The target is a fibronectin type III domain-containing protein from Chitinophagaceae. Its binding site is a stretch of beta strands and neighbouring loops, where hydrophobic and aromatic side chains lie among charged ones.

Target sequence: MKALILLTGIALFTSGFISNEFDRSSTAVEKKAKPSNQHFNYFRAHRMANDASLNWSVGNPMDAASFMILFSYDSQYWYEVETIPATGASVYKYRDVTCQPGTTHYKIVAIQKDLSTVESTVEVVKIVKRG

Starting nanobody: QVQLQESGGGLVQPGGSLRLSCAASGRFYNDFFMSWFRQAPGKEREFVAVAIGKTGIPFYADSVQGRFTVSRDDAKNTVYLQMNSLKPEDTAVYYCAIGRNIKDTDGYDYWGQGTQVTVSA

Modelled complex:
């Protein structure tokens, strides 16, 4: 269990435990800071009828606070489809029922509990409606 | 042009409350985070709160957690900051901003003019 306590930059280790304390002096204490290194294991998008099915996985699921689902027609101007809360799961699915015929670009922004952000790769879906 | 119009600042006694509003005109491309920052005299501008996404999922700086409530009316492009249990250390100019990240001021492309909040006996 790693709580990134954003505040207090110093963690003091008091002596008294026989455990593997080879790495540090008992009088010099360094905060147990680990950078929040969220990453996407994958992001995939594919056509599902007239909709887009989005699937992604994150490597540090307990660090995530929410995911912003974005679409674009040109990868230059991005728009929010929806922002969903993180559930602690490592795998997520989302069906975009609002997409239009044509080519749509998608990416996911993972918003961490420390409010940093990580972006997925861009995935492209082509929706063809039959006349 | 995108413009941010803040209101609701003022002078209040310790323990009092204020509600700030920030209305944005226009539509924001690539700038998804509508946040409150504040700047006390002689200090750098610091993050206060953000309402993320259309539904306004809230996050707060530790110093205001439990006392401030941020909310968003997406239909009006307006964000609110309800400030309760105000303390003298909350005295600052409060800014509304829209940007590409959450805590880093360099990622904010649009800033309001600021509204003064003063908490004193």
């Amino acid at each position: 269990m790693k709580a990134l306590i954003l505040l207090t930059g110093i963690a003091l280790f008091t002596s008294g435990f026989i455990s593997n304390e080879f790495d540090r002096s008992s009088t010099a204490v360094e905060k147990k800071a680990k950078p929040s290194n969220q990453h996407f294991n994958y992001f995939r998008a594919h056509r599902m009828a007239n909709d887009a099915s989005l699937n992604w996985s994150v490597g540090n699921p307990m660090d995530a606070a929410s995911f912003m689902i974005l679409f674009s027609y040109d990868s230059q101007y991005w728009y929010e489809v929806e922002t969903i809360p993180a559930t602690g799961a490592s795998v997520y699915k989302y069906r975009d029922v609002t997409c239009q015929p044509g080519t749509t670009h998608y990416k996911i922004v993972a918003i961490q509990k420390d409010l940093s952000t990580v972006e997925s790769t861009v995935e492209v879906v082509k929706i063809v409606k039959r006349g | 042009q995108v413009q941010l119009q803040e209101s609701g600042g003022g002078l209040v006694q310790p323990g009092g409350s204020l509600r700030l509003s920030c209305a944005a005109s226009g539509r924001f491309y690539n700038d998804f985070f509508m946040s409150w920052f504040r700047q006390a005299p002689g200090k750098e501008r610091e993050f206060v709160a953000v309402a993320i996404g259309k539904t306004g999922i809230p996050f707060y700086a530790d110093s205001v957690q439990g006392r401030f409530t941020v909310s968003r009316d997406d239909a009006k492009n307006t964000v609110y900051l309800q400030m309760n249990s105000l303390k003298p250390e909350d005295t600052a100019v409060y800014y509304c901003a829209i940007g590409r990240n959450i805590k880093d001021t360099d990622g904010y492309d649009y800033w309001g003019q600021g509204t003064q909040v003063t908490v004193s006996a």

Numbering runs sequentially along each chain, without an antibody scheme. All structures and outcomes are computed, with each effect inferred by comparing predicted interfaces rather than measured. Each candidate carries mutations in the binder and is compared with the template, the best design so far.

Would I102M strengthen the binder's predicted grip?

Result: No, it weakens it. In CDR3, I102 rests against target L115. Methionine also reaches target I111, but the pose shifts, so a longer, more flexible chain may seat the loop less well.

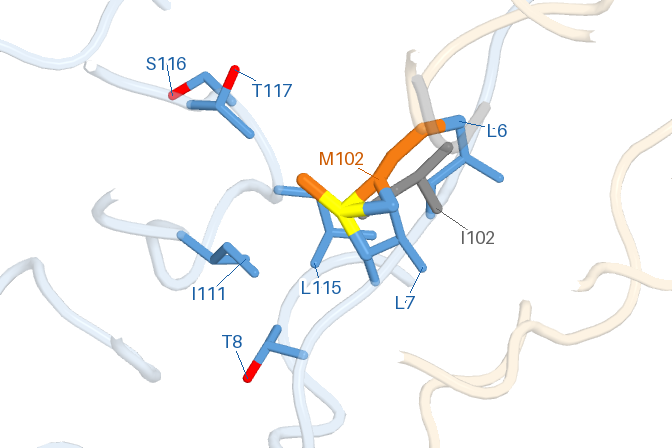
I102M near target I111, L115 and T117, with the old side chain gray, the new one orange and target residues blue. The close-ups each come from a single predicted structure, whose polar contacts are dashed; the text goes by what most predictions agree on, which may be fewer bonds.

How does F33W+G53R fare against the template?

Result: It fares far worse in the prediction. F33 in CDR1 lies against target I111 and T117, while G53 in CDR2 grazes target M68, E80 and T83. Both mutations add bulk, and no reliable pose emerges to show which is responsible.

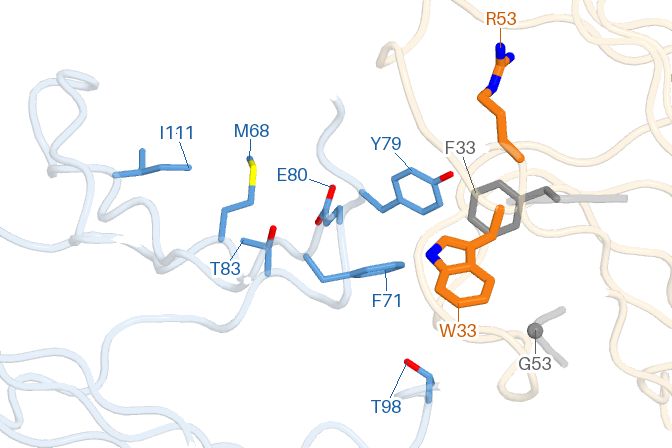
F33W+G53R with target M68, E80, T83 and I111.

Is I52L+K54D predicted to bind worse than the template?

Result: Yes, far worse, with no dependable placement. In CDR2, I52 touches target I111, and K54 hydrogen-bonds to target E80. Aspartate could repel that glutamate, but the reshaped side chain at 52 may also contribute.

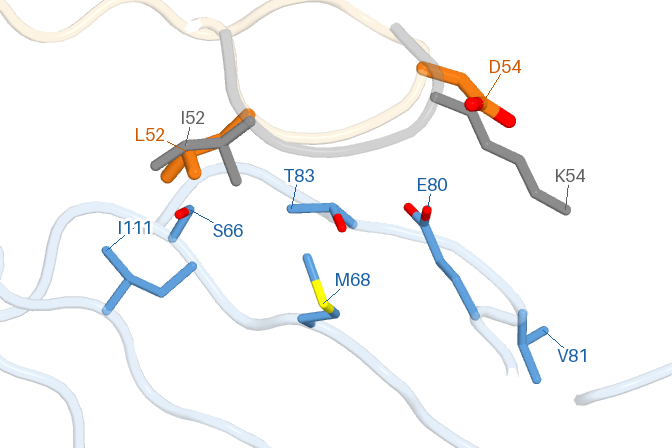
I52L+K54D with target E80, V81 and I111.

What does Y29N+G53R do to predicted affinity?

Result: It lowers it sharply. Y29 in CDR1 leans on target Y77 and Y79, and asparagine gives up that aromatic ring. But arginine again replaces G53, and without a credible pose the effects cannot be separated.

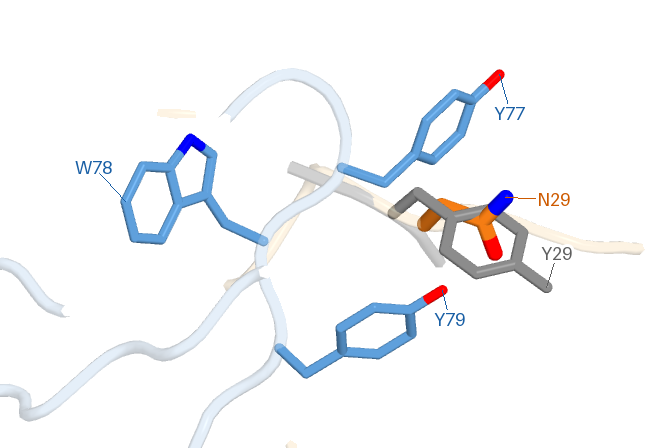
Y29N beside target Y77, W78 and Y79.

F32D: keep or toss, on predicted binding?

Result: Toss; binding worsens. F32 in CDR1 nestles among target M68, L70, W78 and Y79, whereas aspartate makes no lasting contact. The binder shifts and its D31 forms a salt bridge with target K107, apparently too little to repay the lost hydrophobic packing.

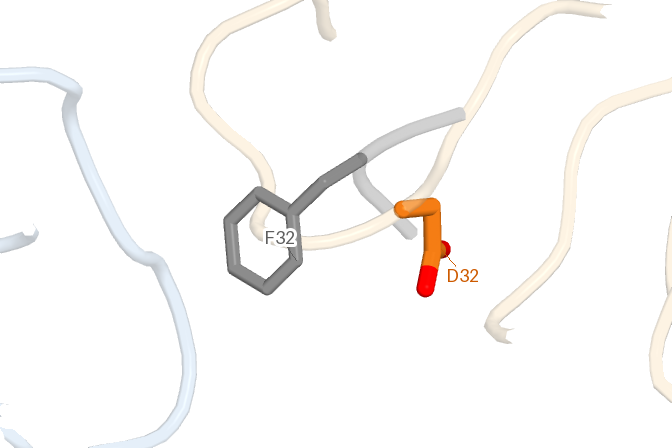
F32D, with no target residue close enough to be drawn.

Is predicted binding lost with I102F?

Result: Yes, it declines steeply, and the binder finds no convincing position. A rigid ring is probably too large for the space isoleucine occupies beside target L115.

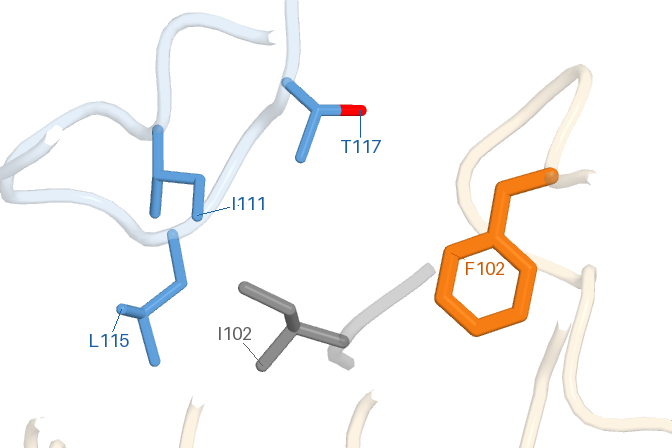
I102F with target I111, L115 and T117.

Would K54L+I102F tighten the modelled grip?

Result: No, it loosens it greatly, leaving the pose uncertain. Leucine removes the binder's positive charge near target E80, but I102F is already very costly alone, so we learn little about position 54.

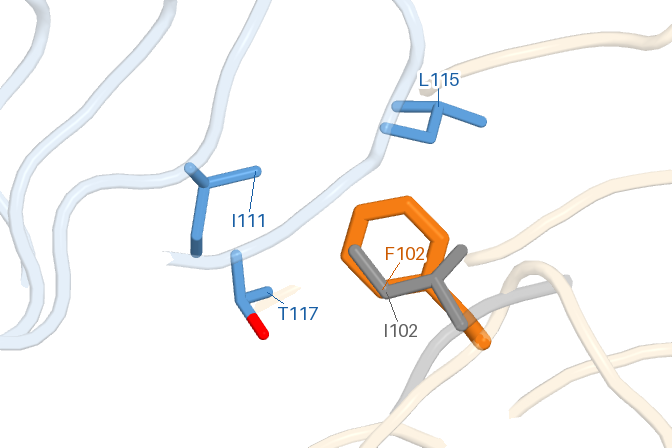
I102F, from K54L+I102F, with target I111, L115 and T117.

How does F33W alone compare with the template?

Result: It is predicted to fare far worse, with no trustworthy pose. Phenylalanine fits against target I111 and T117, and the broader tryptophan ring plausibly disturbs that fit.

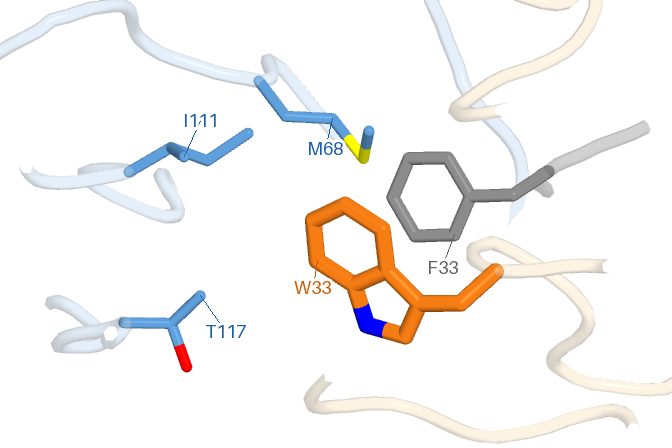
F33W with target M68, I111 and T117.

Is I102T expected to bind worse than the template?

Result: Yes, worse. Threonine still touches target L115 and adds a hydrogen bond to its backbone. Burying a polar group has a price, however, and the three substitutions together suggest a preference for isoleucine's compact, nonpolar shape.

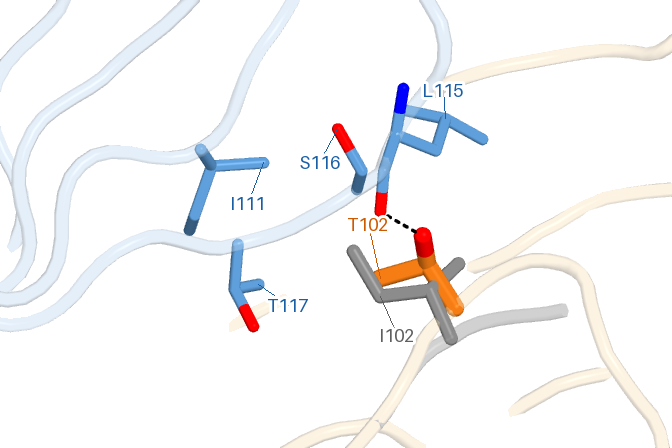
I102T with target I111, L115, S116 and T117.

What does F33W+K103S do to computed affinity?

Result: It lowers it greatly. W33 keeps contact with target I111 and T117, while CDR3 position 103 trades packing on target L115 for hydrogen bonds to E119. The pose moves, pulling binder F32 off target W78 and binder I102 off L115. Serine does not rescue the tryptophan.

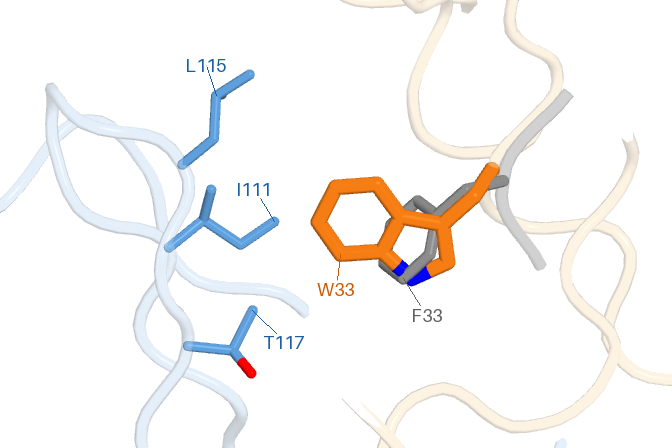
F33W, from F33W+K103S, with target I111, L115 and T117.

Y29G: keep or toss, going by the prediction?

Result: Keep; binding improves, and this becomes the template. The tyrosine's packing on target Y77 and Y79 disappears, and glycine only brushes Y77 and W78. As the pose shifts, binder F28 hydrogen-bonds through its backbone to target Y77, and binder N30 exchanges earlier hydrogen bonds for a backbone-to-backbone one with target W78. Glycine's flexibility may let CDR1 settle along this edge.

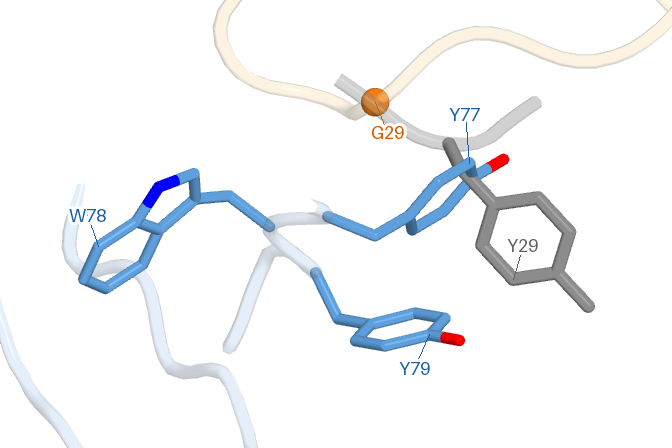
Y29G beside target Y77, W78 and Y79.

Is modelled binding lost with G53I?

Result: Yes, it falls steeply. Glycine sits close to target M68, E80 and T83, but isoleucine holds no stable contact and the binder docks differently. There seems to be no room for a branched side chain.

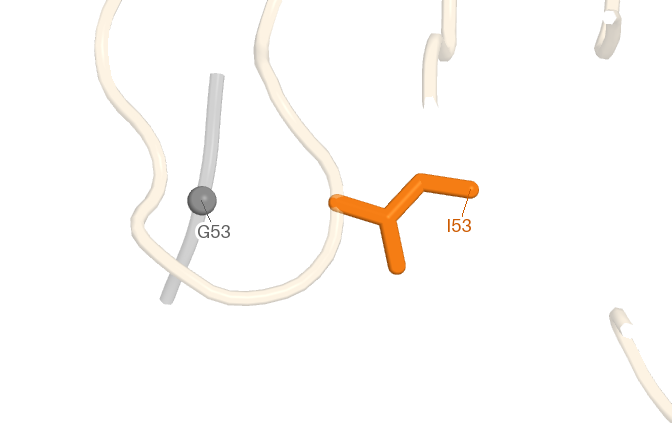
G53I, with no target residue near enough to be shown.

Would F28I+K54S strengthen the predicted hold?

Result: No, it weakens it. I28 in CDR1 preserves the backbone bond to target Y77. S54 still hydrogen-bonds to target E80, but loses lysine's packing there and its bond to the V81 backbone. That loss is a plausible cause, though neither mutation is tested alone.

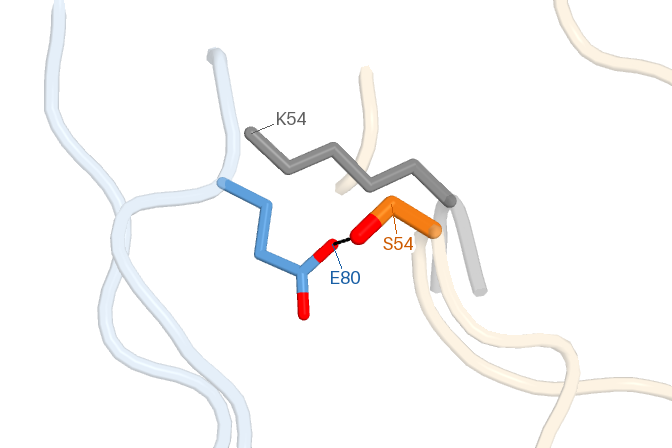
K54S, from F28I+K54S, beside target E80.

How does G53L fare against the template?

Result: It fares far worse in the model, with no settled pose. Leucine branches farther from the backbone than isoleucine, yet apparently fits no better against target M68, E80 and T83.

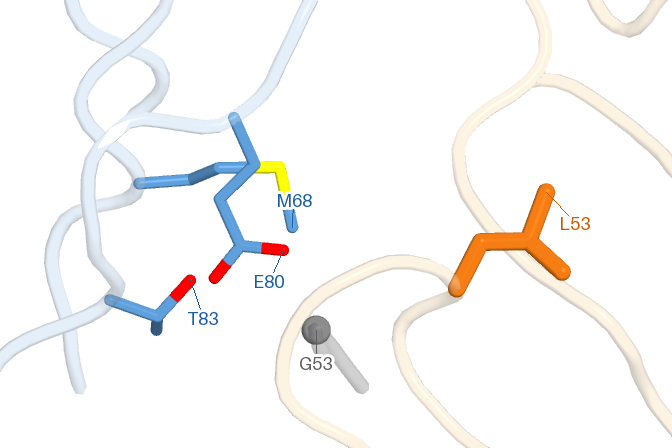
G53L with target M68, E80 and T83.

Is G29N predicted to bind worse than the template?

Result: Yes, worse. Like glycine, asparagine merely skims the target around Y77 and W78. The pose shifts, and binder N30 loses its backbone pairing with target W78 and its packing on Y79. This supports the idea that backbone freedom matters at 29.

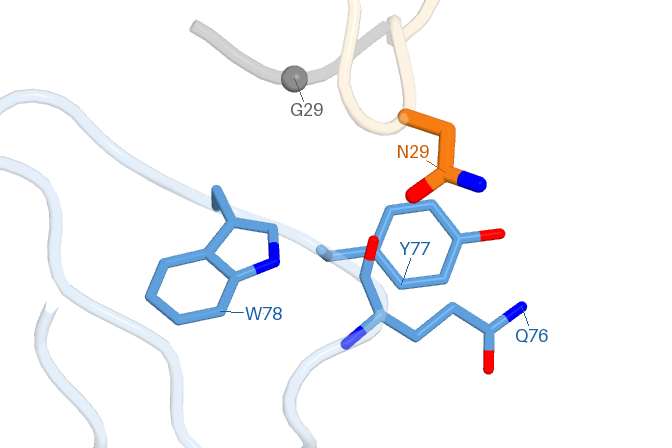
G29N beside target Q76, Y77 and W78.

What does N30D+R100K do to expected affinity?

Result: It raises it, and both mutations enter the template. D30 in CDR1 retains asparagine's contacts with target W78, Y79 and E80, although its charge now lies near E80's. In CDR3, R100 only grazes target T117, whereas K100 bonds to it through the backbone and forms a salt bridge with target E119, despite nearby K107. That bridge may explain the gain, but the credit belongs to the pair.

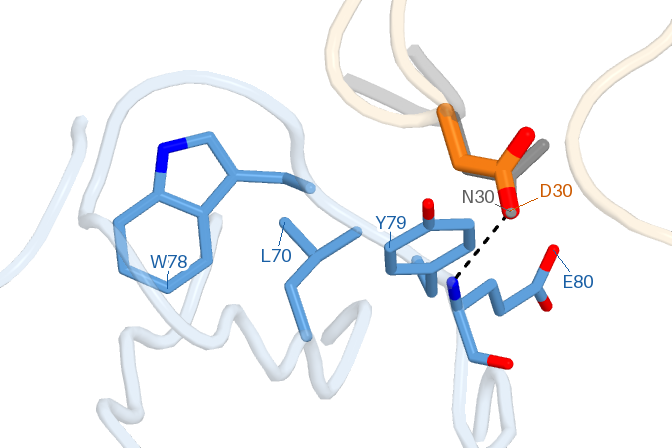
N30D, from N30D+R100K, with target L70, W78, Y79 and E80.

F28I+Y108M: keep or toss, on modelled binding?

Result: Keep; binding improves, giving a new template. Position 28 retains its backbone bond to target Y77, and CDR3 position 108 has no persistent target contact before or after. Binder F33 gains packing on target M68, and binder D104 bonds to the backbone of target K34. The effect may be indirect, since the mutated residues' own contacts do not explain it.

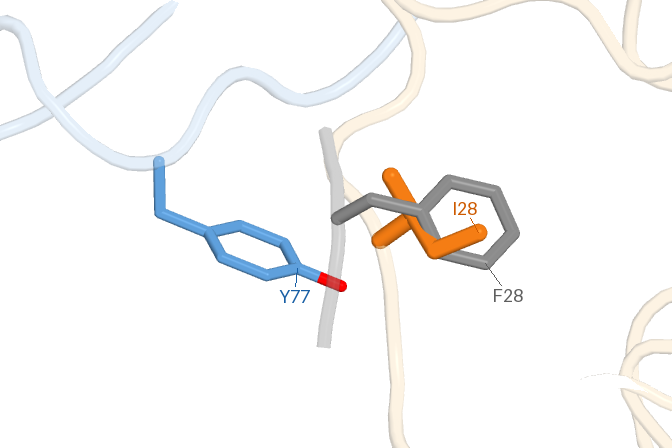
F28I, from F28I+Y108M, beside target Y77.

Is predicted binding lost with G53M+K100I?

Result: Yes, it drops sharply, and no reliable pose remains. Methionine puts bulk at the apparently tight position 53, while isoleucine cannot form lysine's salt bridge with target E119. Either could hurt.

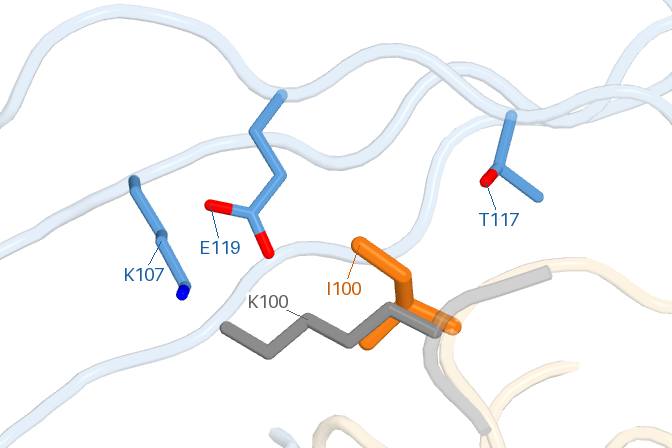
K100I, from G53M+K100I, with target K107, T117 and E119.

The best design overall carries F28I+Y29G+N30D+R100K+Y108M. It is predicted to bind far better than the starting nanobody, with a confidently modelled interface.

Final sequence: QVQLQESGGGLVQPGGSLRLSCAASGRIGDDFFMSWFRQAPGKEREFVAVAIGKTGIPFYADSVQGRFTVSRDDAKNTVYLQMNSLKPEDTAVYYCAIGKNIKDTDGMDYWGQGTQVTVSA

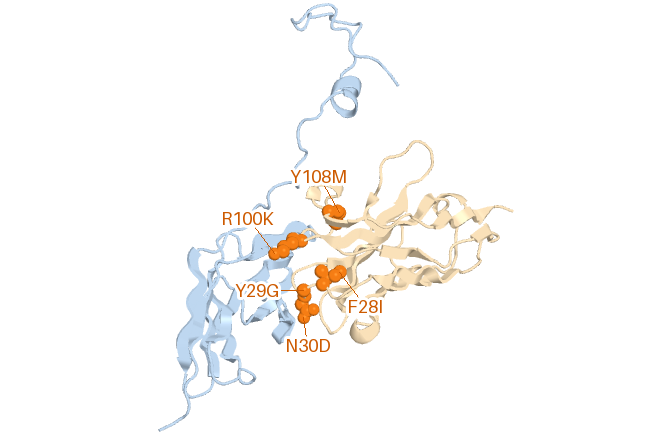
The final complex, with the target pale blue, the binder pale orange and side chains that differ from the start as orange spheres.

So what does this target want? The predictions favor nonpolar side chains of closely matched size over target M68, I111, L115 and T117, especially binder F33 and I102, supported by I52, F59 and framework F47. Along target Y77 to E80, they favor backbone hydrogen bonds from binder positions 28 and 30, with glycine between them. In the final model, binder K100 pairs with target E119, binder D31 pairs with target K107, and binder K54 lies against target E80, although none of these is tested in isolation.

The predictions argue against replacing binder G53, putting tryptophan at 33, or making 102 longer, aromatic or polar. They also disfavor aspartate at 32, although F32 is no longer among the main contacts in the final model. Throughout, a new contact appears worthwhile only when the surrounding fit survives.